# Reading the interface between a minibinder and an AraC family regulator

The binder covered a largely nonpolar surface of strands and loops on an AraC family transcriptional regulator from Bauldia litoralis.

Target sequence: MELRKLPGMVYAGVRSVGPYNTVGPAFERIFSWAAGAGLLTPETRVIGLSWDDPGQVPADRLRYDAAITLLRPVETPDDIHVAALPAMTWAMTTHEGNYATMPVSFKRIGTAIDERNDLVYVPMCGLEIYLNDPSDTPEADLRTDIALPVVQVPIVG

Starting minibinder, 73 residues: DIEEIAKSMRKIMKKVGMSLKYYPRIVKRLLEKIEEDEELRELFEKLEDMAENSDDTEELQMLFAELLEVLFE

Predicted complex (target, then binder):
């Protein structure tokens, strides 16, 4: 686990509500739209935002945004929203392989945060940054940066 | 008005789902900075208003995250 300051990110996203293994159509929708709108560049990041704790919220109500980063806000269809994440510090690790095991990696980050007296967890979203494309990458070679938002608090004394 | 600031922060923390184990550190830092930091004061007032008047949890959570970044930068 490492701490990384990330700049603020503007994104366009498609909301998916349900078990995380059902988010595929949301990614298909955001990619199809972005390609048709001429918005994809080498700088574009594919991200996922998870707004619920799967340990506390039933799977059929989990909120997820399948998203791409934008250089600036743009007009979007009704089913695509534009929003921004603030600049902040993230507790991060690279998840290797199958996406189905990402909740285990998020739990490890959460435990590591709780074990440090100098970190405060920020209740916002989990962040996923997809580093390679599953359509042309063997499963064992998939790499996804996963992150939880934190602030670092000086230890007194 | 120290007691009102502390009570407001506790209310905000409960609404965003923040663990209260952090409450003493957050409130201490807020009280140290709020009189001299206009940006922080504006963020806190916006959070107080939003926590009272809005049911948009995601916007409240993102604004709270911004407050914490300002508090501990």

The surface ran from the target's charged R15, R63 and D65, past W51, M88, P123 and M124, to V120, V122, V151 and V153. Binder helix 4 supplied most contacts, joined by helices 1 and 2 and the loop between them. All complexes were modeled, so structures and binding outcomes alike are predictions, not measurements. Each mutant was compared with the parent sequence, meaning the best design up to that point.

## 1. Q61S

With Q61S in helix 4, predicted association was favored over the parent sequence. Glutamine had rested against target P123, whereas serine lay against M124, and binder E58 now sat near the target's like-charged D65. A shorter side chain may have let the helix settle more comfortably. S61 was carried forward.

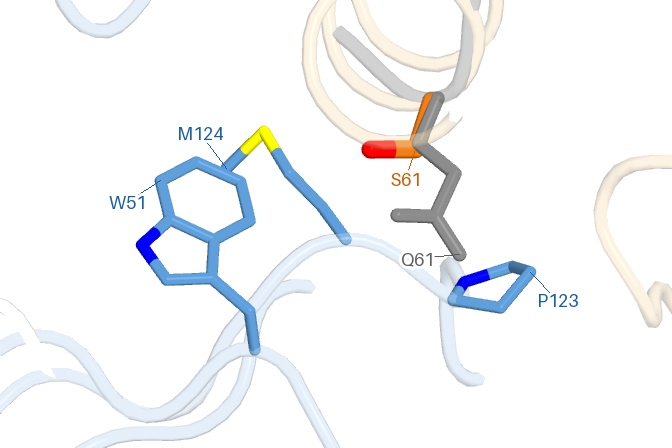
Q61S beside target W51, P123 and M124, with the old side chain gray, the new one orange and target residues blue. Here and below, any dashes link polar atoms that lie close in one sampled model; the text follows the consensus of the predictions, so the two can differ.

## 2. M62V

The M62V mutant, also in helix 4, performed better than the parent sequence in the prediction. Methionine had touched target W51, L85, P86 and M124, and valine retained all but L85. A compact hydrophobic group probably fitted this space with less strain. V62 was kept.

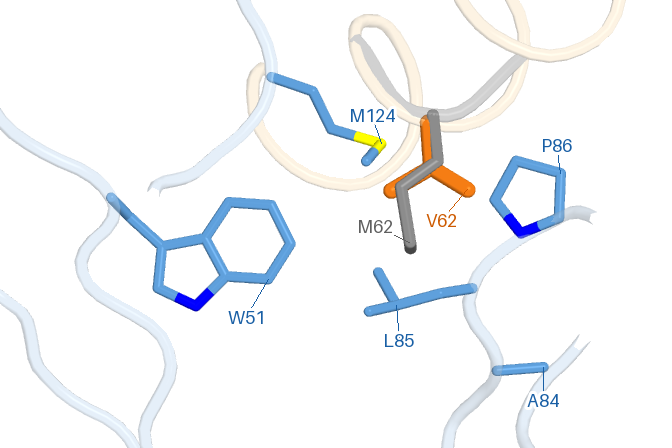
M62V with target W51, A84, L85, P86 and M124.

## 3. E66D

When E66D was applied to helix 4, computed binding stayed flat. Both acids leaned on target P86, so their difference in length apparently mattered little, although binder S61 lost touch with target M124. E66 remained.

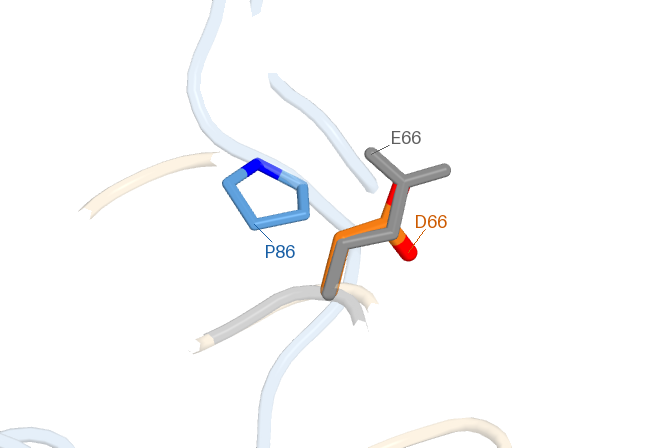
E66D next to target P86.

## 4. R25M

Placed in helix 2, R25M seemed favorable to predicted binding. In the starting design, arginine had hydrogen-bonded to the backbone of target N117, but in the parent sequence it lay against V153. Methionine preserved that contact, presumably suiting a nonpolar neighbor better because it carries no charge. M25 was adopted.

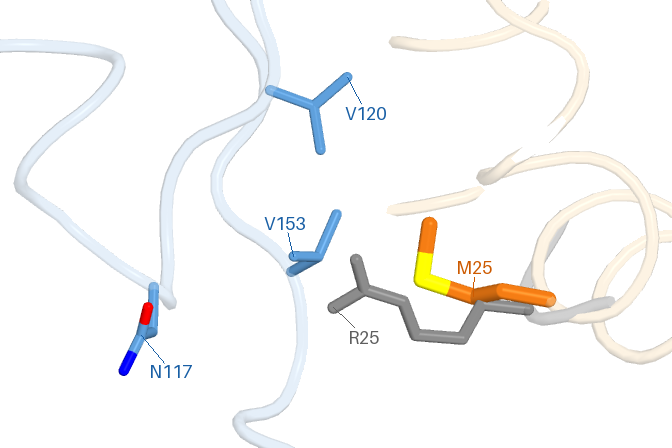
R25M with target N117, V120 and V153.

## 5. V62Y

In the model, the V62Y mutant looked like a far worse binder than the parent sequence. Tyrosine kept valine's contacts with target W51, P86 and M124, reached L85 and hydrogen-bonded to Y11. Elsewhere, binder L68 gained target V151, but E58 stopped packing against target R63 and E66 left P86. The bulky ring may have displaced the helix, at a cost the new contacts could not repay. V62 stayed.

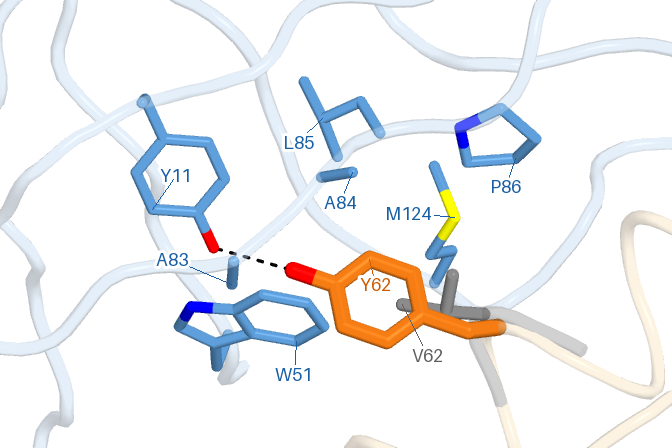
V62Y among target Y11, W51, A83, A84, L85, P86 and M124.

## 6. E58Q

For the binder carrying E58Q in helix 4, modeled association was favored over the parent sequence. Glutamate had formed salt bridges with target R15 and R63, but also sat close to the negative D65. Glutamine hydrogen-bonded to R15 and still rested on W51. Relief from repulsion plausibly outweighed the lost salt bridges, a reminder to consider every charge around a site. Q58 was carried forward.

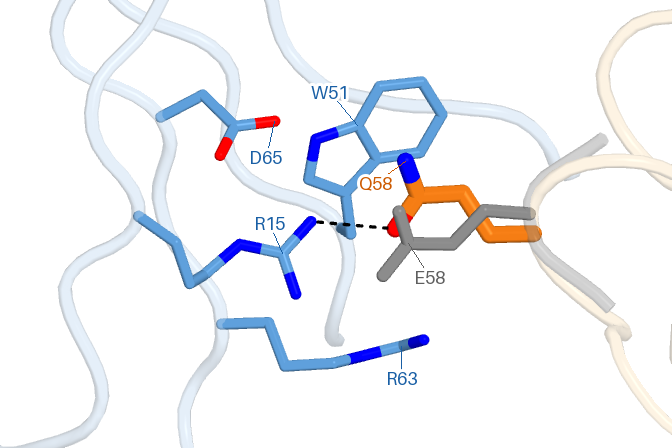
E58Q with target R15, W51, R63 and D65.

## 7. S61I

Against the target, the S61I mutant was predicted to perform worse than the parent sequence. Serine by now only grazed target W51, P123 and M124, while isoleucine pressed against M124. Since serine had also outperformed glutamine, this position appeared to favor a small side chain. S61 was retained.

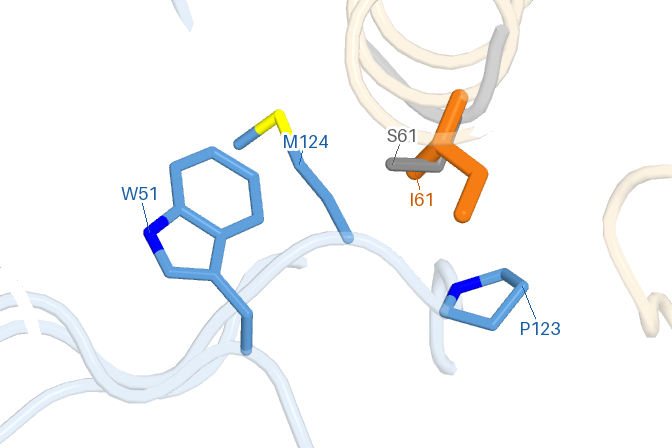
S61I beside target W51, P123 and M124.

## 8. E69A

With E69A applied to helix 4, expected binding went up. Glutamate had lain against target M88 and hydrogen-bonded to the backbone of T89. Alanine kept only the M88 contact, and binder V62 lost target P86. Holding a carboxylate beside a nonpolar surface may have cost more in lost hydration than the hydrogen bond returned. A69 joined the parent sequence.

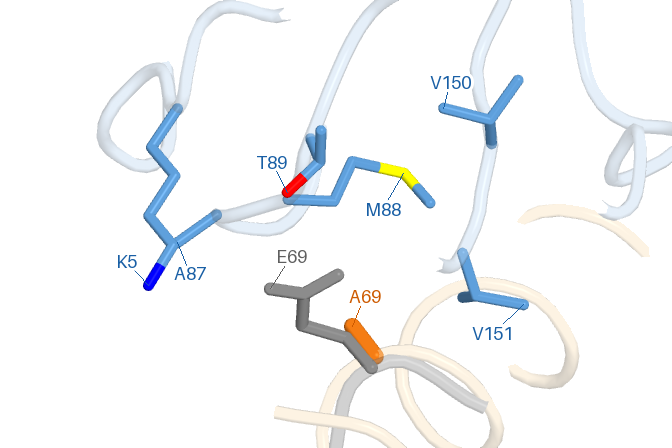
E69A with target K5, A87, M88, T89, V150 and V151.

## 9. F72W

At the end of helix 4, F72W seemed inconsequential for predicted binding. Phenylalanine had covered target V151, V153 and P154, whereas tryptophan touched just the valines. Its broader ring perhaps made up for the missing proline contact. F72 stayed.

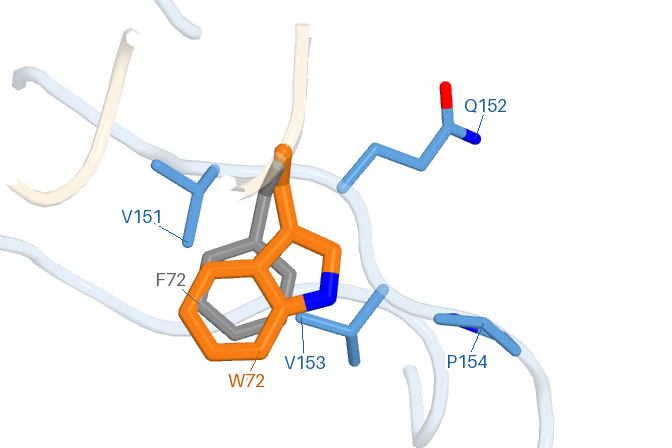
F72W against target V151, Q152, V153 and P154.

## 10. P24E

The P24E mutant looked like neither a better nor a worse binder than the parent sequence in the model. Neither proline nor glutamate at this helix 2 position made lasting contact with the target, which probably explains the indifference. P24 was left in place.

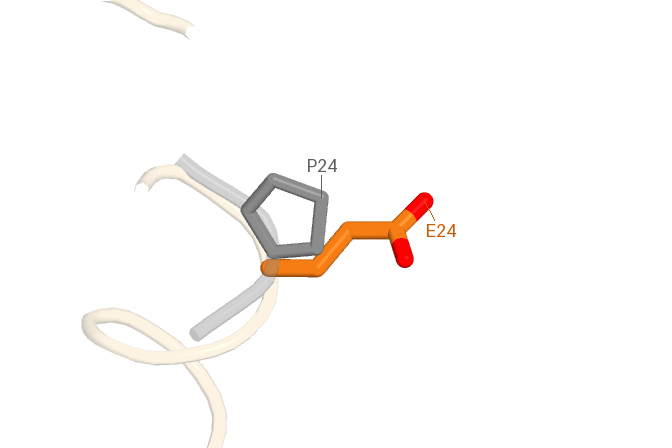
P24E, with no target residue close enough to draw.

## 11. V62F

With V62F, predicted association was strongly disfavored relative to the parent sequence. Phenylalanine added target Y11, L85 and P86 to valine's W51 and M124. Binder S61 gained target M124, while A65 lost it. Phenylalanine lacks tyrosine's hydroxyl yet also fared badly, pointing to ring bulk as the likely problem. V62 was kept.

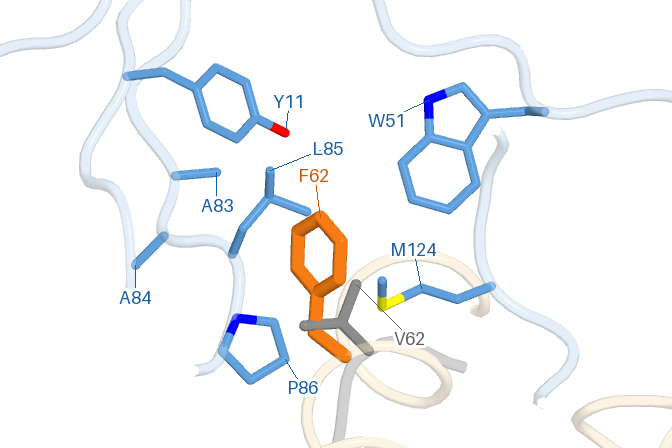
V62F among target Y11, W51, A83, A84, L85, P86 and M124.

## 12. M25F

The M25F mutant performed worse than the parent sequence in the calculation. Like methionine, phenylalanine touched target V153, but it also reached P154, which binder F72 then lost. The rigid ring may have competed with F72 for the same patch, where flexible methionine could fit alongside it. M25 remained.

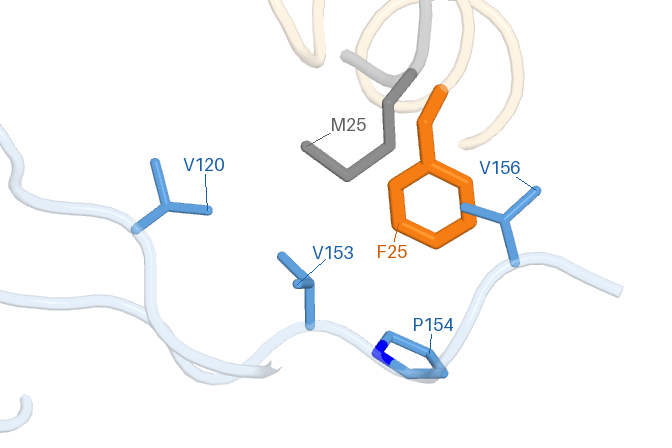
M25F with target V120, V153, P154 and V156.

## 13. R41M

When R41M was introduced into helix 3, modeled binding held level. Neither side chain engaged the target consistently, so removing this charge apparently had little bearing on the interface. R41 was retained.

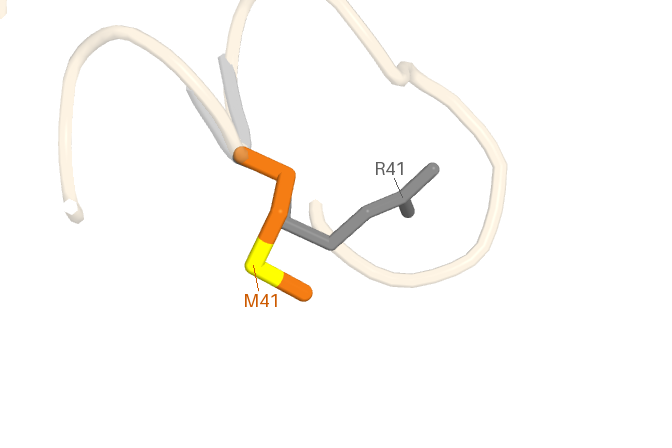
R41M, with no target residue within drawing range.

## 14. F72I

In the parent sequence, F72I appeared unfavorable to computed binding. Isoleucine kept target V151 and V153 but lost P154. Tryptophan had lost the same contact without penalty, so the likelier explanation was that this patch preferred a broad aromatic face to a smaller, branched group. F72 stayed.

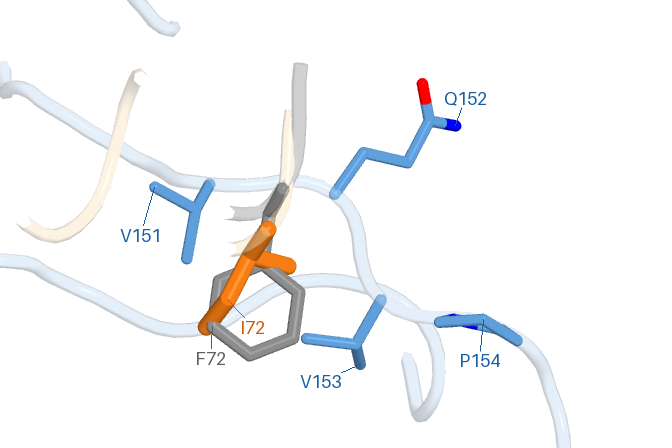
F72I against target V151, Q152, V153 and P154.

## 15. K11R

As modeled, the K11R mutant looked about as good a binder as the parent sequence. This helix 1 mutation preserved the positive charge, and neither residue had a stable partner on the target. K11 was kept.

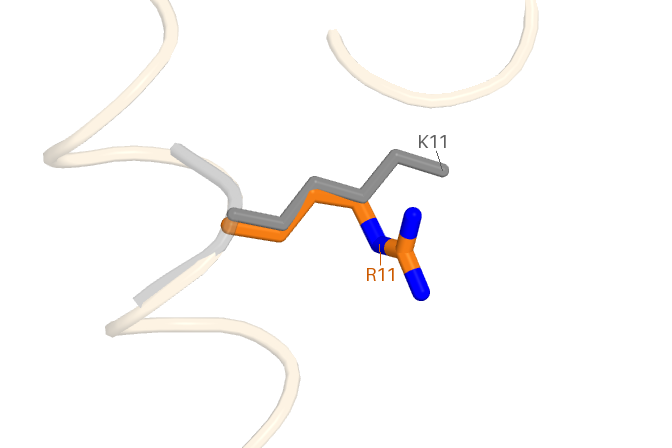
K11R, with no target residue near enough to show.

## 16. L68R

For the binder carrying L68R in helix 4, predicted association was heavily disfavored relative to the parent sequence. Leucine had nestled against target V122. With arginine, the binder could not be placed reliably, so no new contacts could be read. A long, charged side chain was probably incompatible with this hydrophobic spot. L68 remained.

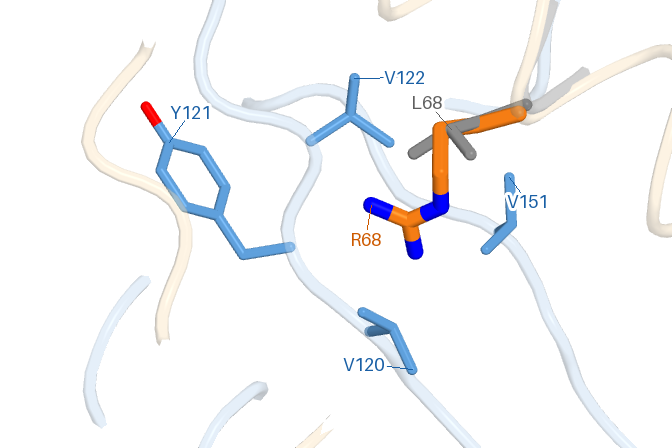
L68R with target V120, Y121, V122 and V151.

## The resulting design and the target's preferences

The best design combined R25M, E58Q, Q61S, M62V and E69A. It was predicted to bind far better than the starting design, and its interface was modeled with confidence.

Final sequence: DIEEIAKSMRKIMKKVGMSLKYYPMIVKRLLEKIEEDEELRELFEKLEDMAENSDDTQELSVLFAELLAVLFE

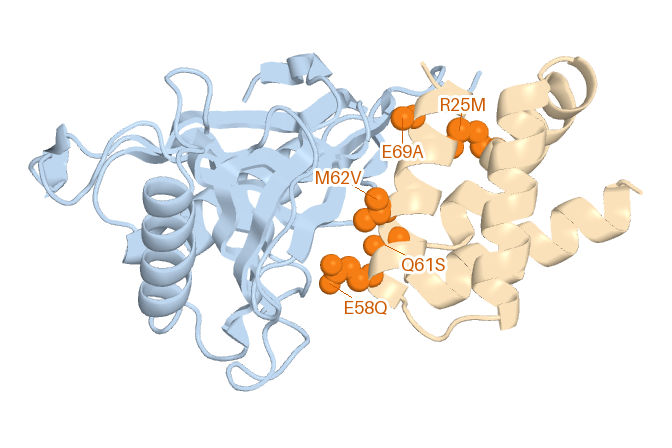
The whole final complex, with the target pale blue, the binder pale orange and side chains that differ from the start as orange spheres.

The predictions favored a mostly nonpolar helix 4 face with carefully sized side chains. They preferred compact valine at binder position 62 against target W51 and M124, alanine at 69 against M88, leucine at 68 against V122, and an aromatic ring at 72 over V151 and V153. Position 61 did best with small serine, and 58 with a neutral hydrogen-bonding group facing target R15. On helix 2, flexible, uncharged methionine at 25 suited target V153.

Binder M18, Y22 and A65 also carried the interface, against target P123, V120 and the M88/M124 pair respectively, but were never varied. Position 66 accepted either acid beside target P86, and the mutations at 11, 24 and 41 made little difference.

Above all, the predictions argued against aromatic rings at binder position 62 and arginine at 68. They also disfavored larger side chains at 61, phenylalanine or arginine at 25, isoleucine at 72, and glutamate at 58 or 69. On this surface, good fit and the removal of awkward charges appeared to matter more than extra contacts.